Editing an antibody Fv against a putative pterin-4-alpha-carbinolamine dehydratase

The target is a putative pterin-4-alpha-carbinolamine dehydratase: MPDQAIEKMSEEQIASGLEKRPQWSEIGGQIQRTYQFEDFVASMEFVRKVAEYAERVQHHPDILIRYNKVTLTVSTHDAGGITAKDFDLAEEADRLAG

The starting Fv, with residues numbered sequentially along each chain: VH: QVQLQESGPGLVKPSETLSLTCTVSGGSLSFKYFAWGWIRQPPGKGLEWIGSIDHSESADYNPSLKSRVTISVDTSKNQFSLKMNSMTAADTAVYYCARLFLGRRGGLIDPRGGYFHYWGQGTLVTVSS VL: QSALTQPPSVSGAPGQRVAISCTGSSANIGAGNYVHWYQQLPRTAPKLLIYGNNKRPSGVPDRFSGSQSGTSASLVITGLQPEDEADYFCQSFDSSLNGFVFGTGTKVTVL

A model of the two together, with the target as the first chain:
């Protein structure tokens, strides 16, 4: 499928998305969450699963790995803000972490 | 999606107290970017903001009604309520509950830009002897 | 002061342009507070039509547009359709109320 135009979410829509996902926050026009795991290997396994999703949907977060902590940060550059794709990634990442 | 539903009596006698409840589904009364408002509309007339209550249960009221209005929250039922004392014929109106979006900028609340996006269907309250 | 002023009615034929004014004061629109607009079809709740002076929520056609200047705002409907026959209300924040004020309302009639 060719890329379809992705609509930038309104501030109210972002607020609604964050209401549903209380461990995610907005910072610098992006949404972000830090996950904590048992050890570095568990962190990398989570990153691997996130990478598989991100490549499948062609939407990639910034990933910061510090030992047993992984921070995901995402927005949609082509839309100039936060979109439904960012919240879809947040939802899948939460599922993969559990 | 958030949904709001008013409930309460449709008929109130003069000088009595109106008590209305708004049941919220698909949303939380405790989220800081949303507040919860009551608005009324006399038949064939315009809209009047009665008051609003925020996530911390702090209420603001229209000064013209403040002396006889109380808005409160029952989190166990996910409801907020309106009490209005000393009803007169002039208070006959459709009463709406609505969710107020308070605005946000970098996570900050800005009530000066607030607007009402989701409304209940409204309930007619008639004040008649 | 307790209400923003709107004309009581405006009318137009299908396909025409109508404009609805909303006049406030230094305590509301003149303070730089945003203006929002609501459409109310007969016997229904108000529906958000325009927010933040000129933004449309999802599902609102682009023939509806808003603007703000000074102490006043305007809602414009181009390409008027029979289903646009409704009441329209503006709304802003008012510092003297520490709360919200609605316009007096405008009935749009499609001829």
């Amino acid at each position: 499928m060719p890329d379809q135009a992705i609509e930038k979410m309104s501030e109210e829509q972002i607020a609604s998305g964050l209401e549903k996902r209380p461990q995610w926050s907005e910072i610098g026009g992006q949404i972000q969450r830090t996950y904590q795991f048992e050890d570095f290997v568990a962190s990398m396994e989570f990153v691997r699963k996130v990478a598989e999703y991100a490549e499948r949907v062609q939407h990639h977060p910034d990933i910061l790995i510090r030992y047993n902590k992984v921070t995901l940060t995402v927005s949609t550059h082509d839309a100039g803000g936060i979109t439904a794709k960012d919240f879809d990634l947040a939802e899948e990442a939460d599922r993969l972490a559990g | 999606q958030v949904q709001l539903q008013e409930s309460g009596p449709g008929l109130v006698k003069p000088s009595e107290t109106l008590s209305l409840t708004c049941t919220v589904s698909g949303g939380s009364l405790s989220f800081k970017y949303f507040a919860w408002g009551w608005i009324r509309q006399p038949p064939g007339k315009g809209l009047e903001w009665i008051g609003s209550i925020d996530h911390s249960e702090s209420a603001d009221y229209n000064p013209s009604l403040k002396s006889r209005v109380t808005i409160s929250v029952d989190t166990s039922k996910n409801q907020f309520s309106l009490k209005m004392n000393s009803m007169t014929a002039a208070d006959t109106a459709v009463y709406y509950c609505a969710r107020l979006f308070l605005g946000r900028r970098g996570g900050l609340i800005d009530p000066r830009g607030g607007y009402f996006h989701y409304w209940g269907q409204g309930t007619l309250v008639t004040v008649s002897s | 002061q307790s209400a923003l002023t709107q004309p009581p009615s405006v009318s137009g034929a299908p396909g025409q342009r109508v404009a609805i004014s909303c006049t406030g004061s230094s305590a509301n629109i003149g303070a730089g507070n945003y203006v929002h607009w609501y459409q109310q079809l007969p016997r229904t709740a108000p529906k958000l039509l325009i927010y933040g002076n000129n933004k449309r929520p999802s599902g609102v056609p682009d023939r509806f547009s808003g603007s703000q200047s000074g102490t006043s705002a305007s809602l414009v409907i181009t390409g008027l359709q029979p289903e646009d026959e409704a009441d329209y209300f503006c709304q802003s924040f008012d510092s003297s109320l520490n709360g919200f004020v609605f316009g007096t309302g405008t009935k749009v009639t499609v001829l």

All structures and binding effects described here are inferred by computation, and none is measured.

1. What happens when F34V trades an aromatic ring in heavy CDR-H1 for a small, branched side chain? Result: Predicted affinity is far lower. Heavy Phe34 lies against Ala15, Ser16 and Glu19 on a target helix, and with valine the binder has no reliable placement. Valine is also hydrophobic, but is probably too short to cover that patch. The starting design remains the template, the design on which edits are made.

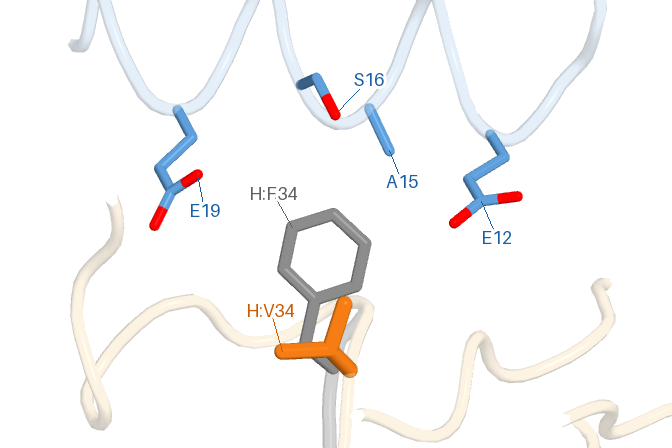
Heavy F34V laid onto the template's pose, with the old side chain in gray, the new one in orange and target Glu12, Ala15, Ser16 and Glu19 in blue. These views use one predicted model apiece and draw its polar contacts as dashes; the text follows the consensus of the predictions, so the two can differ.

2. Next door in the heavy chain, Y33S keeps a hydroxyl and removes the ring. How does binding respond? Result: Computed binding goes down sharply. Heavy Tyr33 rests on target Ala15, whereas the serine variant cannot be positioned with confidence. An alanine methyl group offers a nonpolar surface, which a broad ring presumably covers better than a small polar side chain.

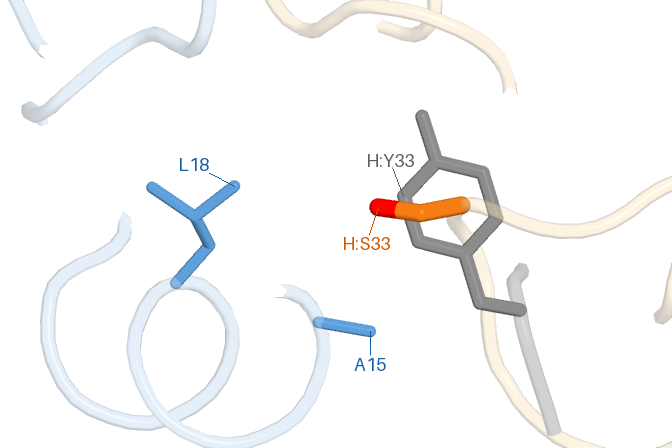
Heavy Y33S beside target Ala15 and Leu18.

3. What does the positive charge of H117K do in heavy CDR-H3? Result: The edit is strongly disfavored by the calculation. Heavy His117 sits against target Glu12 and hydrogen bonds to it, and no dependable pose emerges with lysine. Although lysine could in principle pair with glutamate, this site seems to depend more on the shape and bonding geometry of the histidine ring.

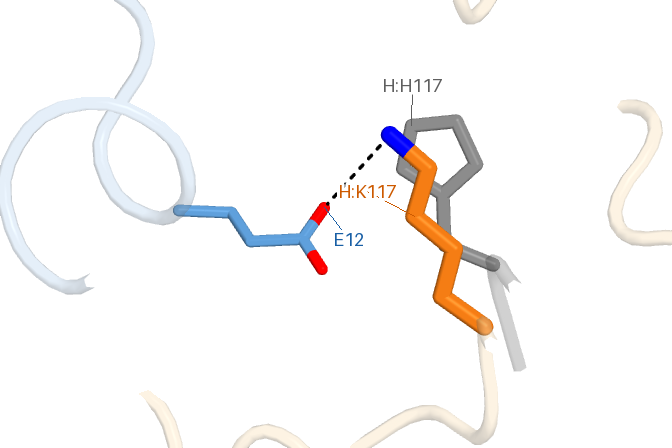
Heavy H117K with target Glu12.

4. Suppose heavy Tyr33 becomes proline, in Y33P. Which way does the prediction move? Result: Predicted affinity decreases greatly. The ring that meets target Ala15 is gone, and the arrangement of the complex becomes uncertain. Proline is nonpolar but has little reach, and its constrained backbone may also reshape CDR-H1.

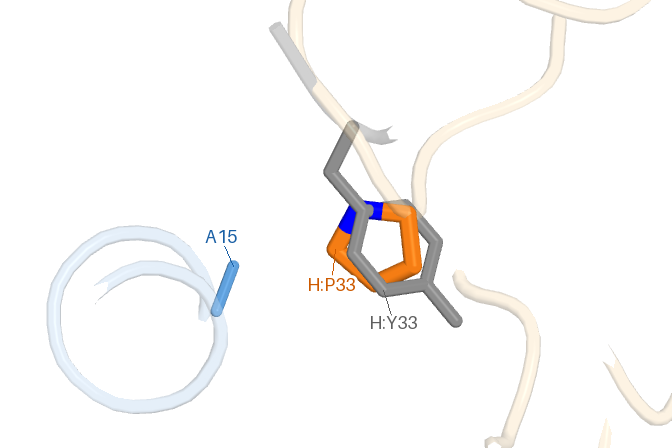
Heavy Y33P with target Ala15.

5. What comes of pairing Y33S with F101I, which puts an aliphatic side chain into heavy CDR-H3? Result: The pair is predicted to impair binding severely. In the template, heavy Phe101 spreads over target Glu11, Glu12 and Ala15, sharing the alanine with heavy Tyr33. The variant yields no trustworthy pose. Since Y33S is already very costly alone, this trial says little about isoleucine itself.

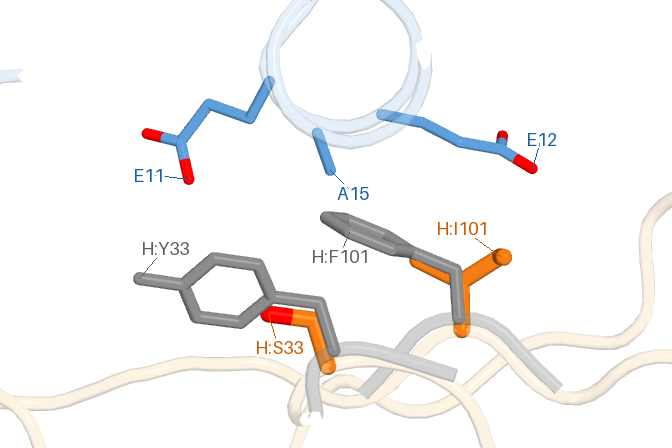
Heavy F101I and Y33S overlaid on the template's pose, with target Glu11, Glu12 and Ala15.

6. How does the heavy chain take an exchange of rings for other rings, with Y33H in CDR-H1 and Y115W in CDR-H3? Result: Predicted affinity is lower. Heavy Tyr33 contacts target Ala15, while heavy Tyr115 leans on target Glu12 and hydrogen bonds to it. The new side chains cannot be placed reliably. Aromatic character alone appears insufficient at one or both positions, but the loss cannot be assigned to either edit.

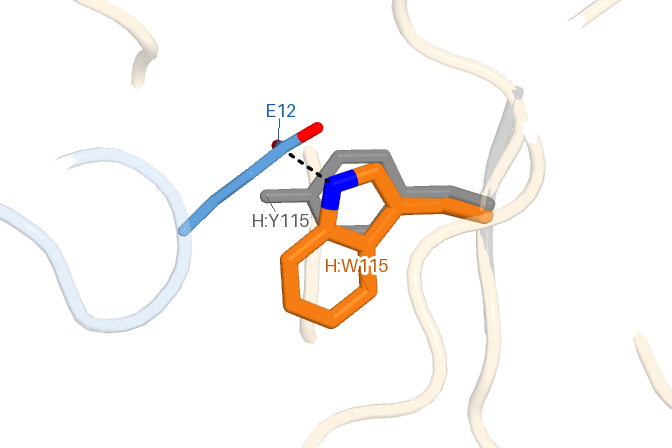
Heavy Y115W near target Glu12.

7. R104H replaces a long, charged side chain in heavy CDR-H3 with a compact ring. What follows? Result: Predicted affinity is about the same, and the template keeps arginine. Heavy Arg104 forms a salt bridge with Glu26 on a target strand. Histidine instead hydrogen bonds to Glu26 and to the backbone of target Glu11, and also nestles against Glu11. These contacts plausibly make up for the salt bridge, suggesting that a full positive charge is dispensable here.

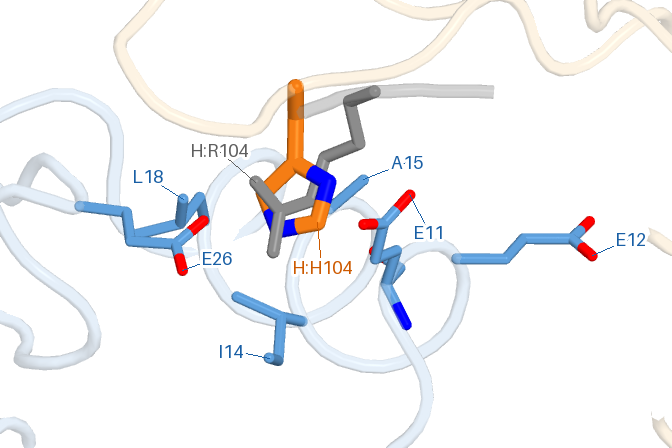
Heavy R104H among target Glu11, Glu12, Ile14, Ala15, Leu18 and Glu26.

8. Back in heavy CDR-H1, what is the effect of F34P? Result: Computed binding goes down steeply. The phenyl ring that covers target Ala15, Ser16 and Glu19 is removed, and the model settles on no convincing complex. Proline may distort the loop, but valine also fares badly here, so loss of the broad ring is the simpler shared explanation.

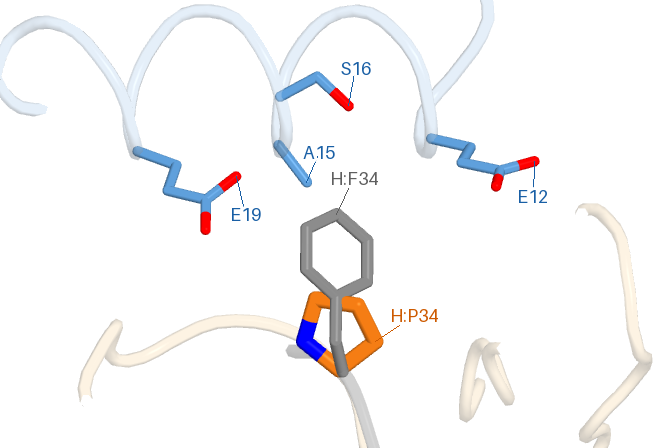
Heavy F34P superimposed on the template's pose, with target Glu12, Ala15, Ser16 and Glu19.

9. What if Y115W comes with Y118H, both in heavy CDR-H3? Result: Computed binding is essentially unchanged, and neither edit is kept. In the template, heavy Tyr115 hydrogen bonds to target Glu12, which heavy Tyr118 only grazes. The variant adopts a different pose, with heavy Trp115 against target Glu19 and heavy His118 just brushing target Pro22 and Gln23. The tie therefore compares different arrangements, and does not show that tryptophan can do tyrosine's job at Glu12.

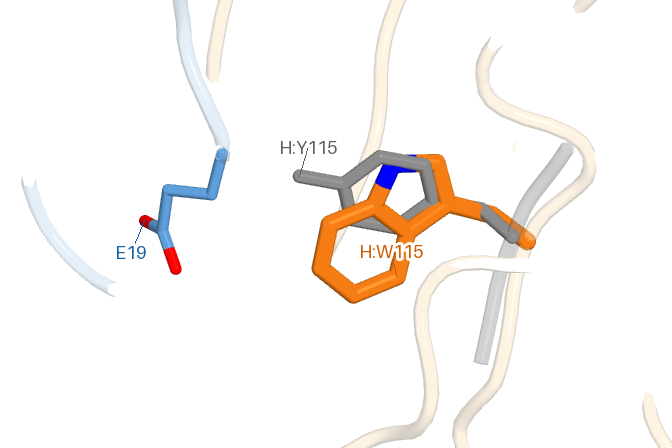
Heavy Y115W with target Glu19, the old binder laid onto the new pose.

10. In the heavy chain, S56R adds an arginine to CDR-H2 while R104L removes one from CDR-H3. How does the combination fare? Result: Predicted affinity increases, and both edits enter the template. Heavy position 56 has no persistent target contact before or after. Heavy Leu104 gives up the salt bridge to target Glu26 and settles against target Glu11, Ile14 and Ala15. Burying nonpolar surface around Ile14 and Ala15 is a plausible source of the gain, although neither edit is tested alone.

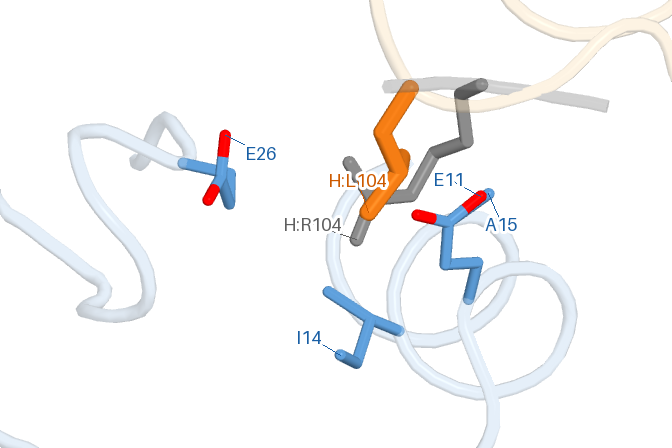
Heavy R104L with target Glu11, Ile14, Ala15 and Glu26.

11. On this new template, what happens when Y33A trims heavy Tyr33 to a methyl side chain? Result: Predicted affinity is much lower. Heavy Ala33 still touches target Ala15, but the pose shifts, and heavy Leu104 picks up a contact with target Leu18. The contacts alone do not explain the loss. The bulk of tyrosine may help hold the binder in a favorable orientation.

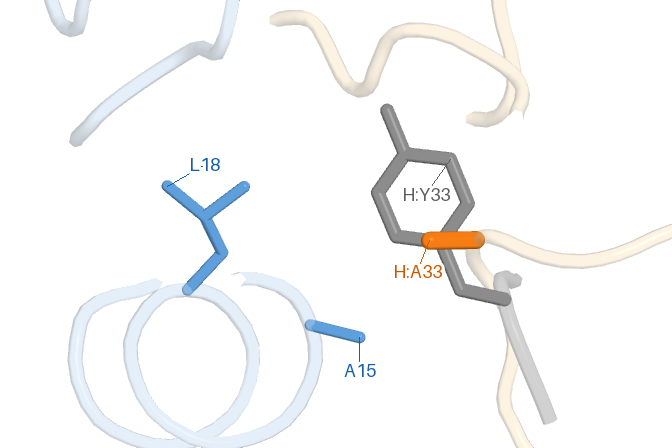
Heavy Y33A alongside target Ala15 and Leu18.

12. F101R swaps a hydrophobic ring in heavy CDR-H3 for a positive side chain. What does the calculation make of it? Result: The edit is heavily disfavored. Heavy Phe101 lies across target Glu11, Glu12 and Ala15, and arginine leaves the binder without a well-defined pose. Nearby glutamates might seem to invite a cation, but their side chains also have nonpolar stems, which together with the alanine probably suit a phenyl ring better.

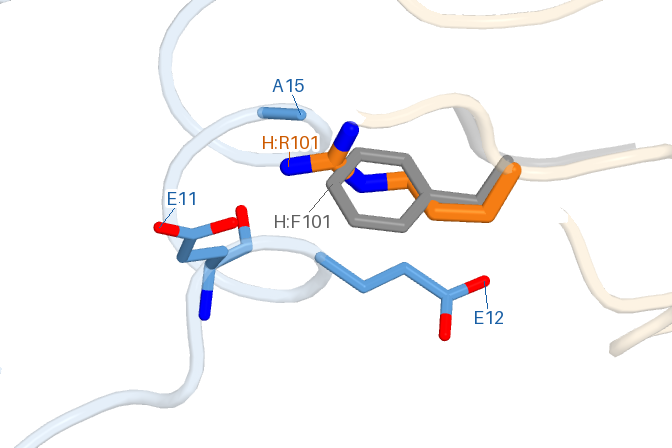
Heavy F101R laid onto the template's pose, with target Glu11, Glu12 and Ala15.

13. How do G103N and Y115L act together in heavy CDR-H3? Result: They are predicted to impair binding greatly. In the template, heavy Gly103 makes only glancing contact with target Glu11, and heavy Tyr115 both covers and hydrogen bonds to target Glu12. The variant's placement is unresolved. A leucine side chain cannot supply that hydrogen bond, and asparagine may restrict the loop, so either edit or both could be responsible.

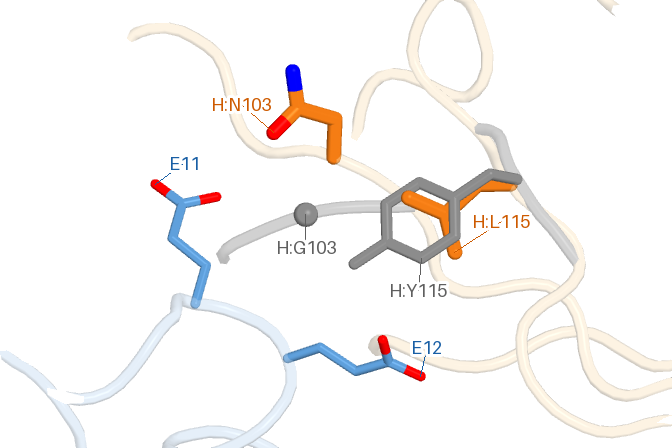
Heavy Y115L and G103N overlaid on the template's pose, with target Glu11 and Glu12.

14. And if heavy Gly103 changes by itself, through G103I? Result: Computed binding goes down. Glycine's faint contact with target Glu11 gives way to an isoleucine with no lasting target contact, and neighboring heavy Leu104 loses touch with target Ile14. Glycine may permit a loop shape that seats the leucine, which would make it useful despite contributing little surface of its own.

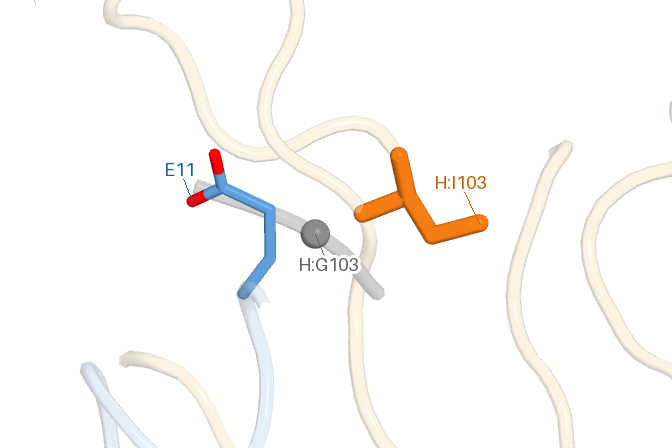
Heavy G103I shown with target Glu11.

15. What does a larger, aromatic side chain do at heavy position 104, in L104Y? Result: Predicted affinity decreases sharply. Heavy Leu104 fits against target Glu11, Ile14 and Ala15, while the tyrosine variant finds no credible pose. Flexible arginine and the smaller histidine ring are both accommodated in the earlier background, so the difficulty may be tyrosine's combination of bulk and rigidity.

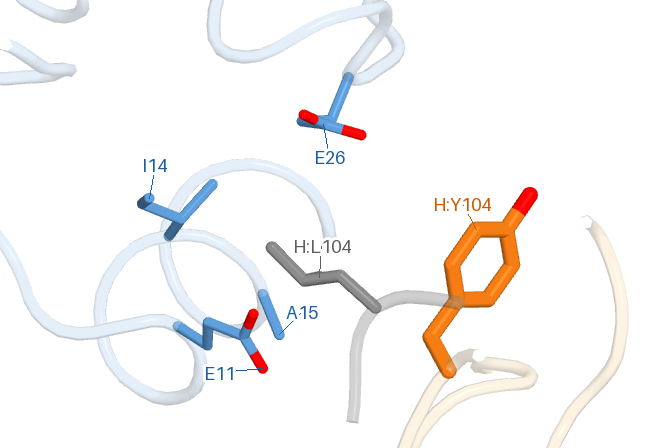
Heavy L104Y superimposed on the template's pose, with target Glu11, Ile14, Ala15 and Glu26.

16. G27S adds a small polar side chain to heavy CDR-H1. Where does that take the design? Result: The edit is predicted to improve binding, and joins S56R and R104L in the template. Heavy Gly27 scarcely reaches target Glu19, whereas serine hydrogen bonds to it. That glutamate already engages the backbone of heavy Ser28, so the added bond likely reinforces an existing polar anchor with little extra bulk.

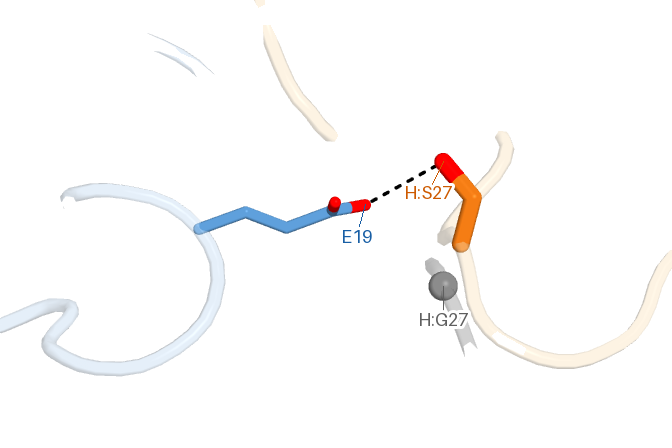
Heavy G27S with target Glu19.

17. How does a negative charge fare at heavy position 33, through Y33D? Result: It is strongly disfavored by the calculation, and the template stands. Tyrosine's ring no longer covers target Ala15, and the binder cannot be located with any certainty. Repulsion from this glutamate-rich surface may contribute, but serine, proline and alanine are also costly here, which points to the missing ring as the common cause.

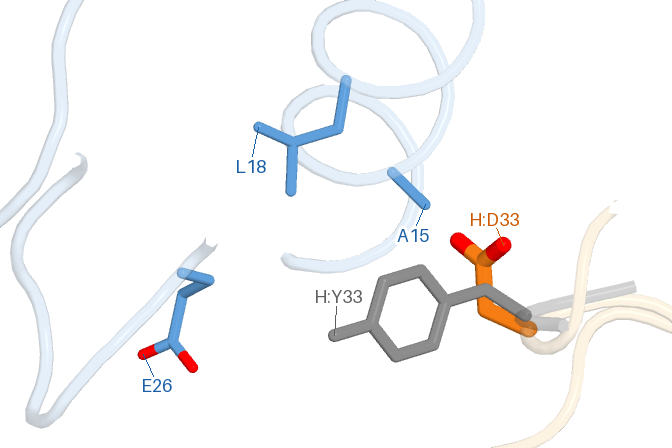
Heavy Y33D with target Ala15, Leu18 and Glu26.

The best design overall carries heavy G27S, S56R and R104L, with the light chain unchanged. Its predicted affinity is far higher than that of the starting design, and its interface is modelled with moderate confidence.

Its sequence is: VH: QVQLQESGPGLVKPSETLSLTCTVSGSSLSFKYFAWGWIRQPPGKGLEWIGSIDHRESADYNPSLKSRVTISVDTSKNQFSLKMNSMTAADTAVYYCARLFLGLRGGLIDPRGGYFHYWGQGTLVTVSS VL: QSALTQPPSVSGAPGQRVAISCTGSSANIGAGNYVHWYQQLPRTAPKLLIYGNNKRPSGVPDRFSGSQSGTSASLVITGLQPEDEADYFCQSFDSSLNGFVFGTGTKVTVL

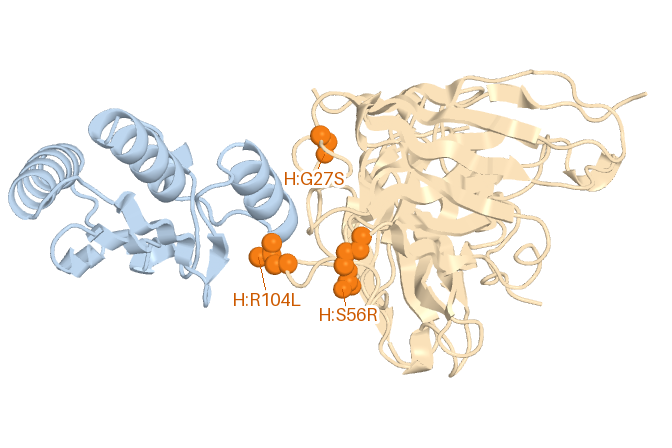
The whole final complex, with the target in pale blue, the binder in pale orange and the side chains that differ from the start as orange spheres.

What, then, does this target want from a binder? The predictions favor aromatic cover for the helix around target Ala15, supplied by heavy Phe31, Tyr33, Phe34 and Phe101. They also favor polar partners for the glutamates on either side. Target Glu12 takes a salt bridge from heavy Arg99 and hydrogen bonds from heavy Tyr115 and His117, while target Glu19 bonds to heavy Ser27 and the backbone of heavy Ser28. The roles of heavy Ser28, Phe31 and Arg99 rest on modelled contacts alone, since no trial changes them.

At heavy position 104, the favored design has a medium-sized aliphatic side chain, leucine, which in the final model lies against target Glu11, Ile14, Ala15 and Glu26, though its benefit is not separated from that of S56R. In the heavy chain, the predictions argue against giving up the rings at 33, 34 and 101, putting a bulky branched residue in place of Gly103, or installing tyrosine at 104. They also discourage adding positive charge merely because the target surface is acidic: at heavy positions 101 and 117, the existing rings give far better computed binding than the cations tried.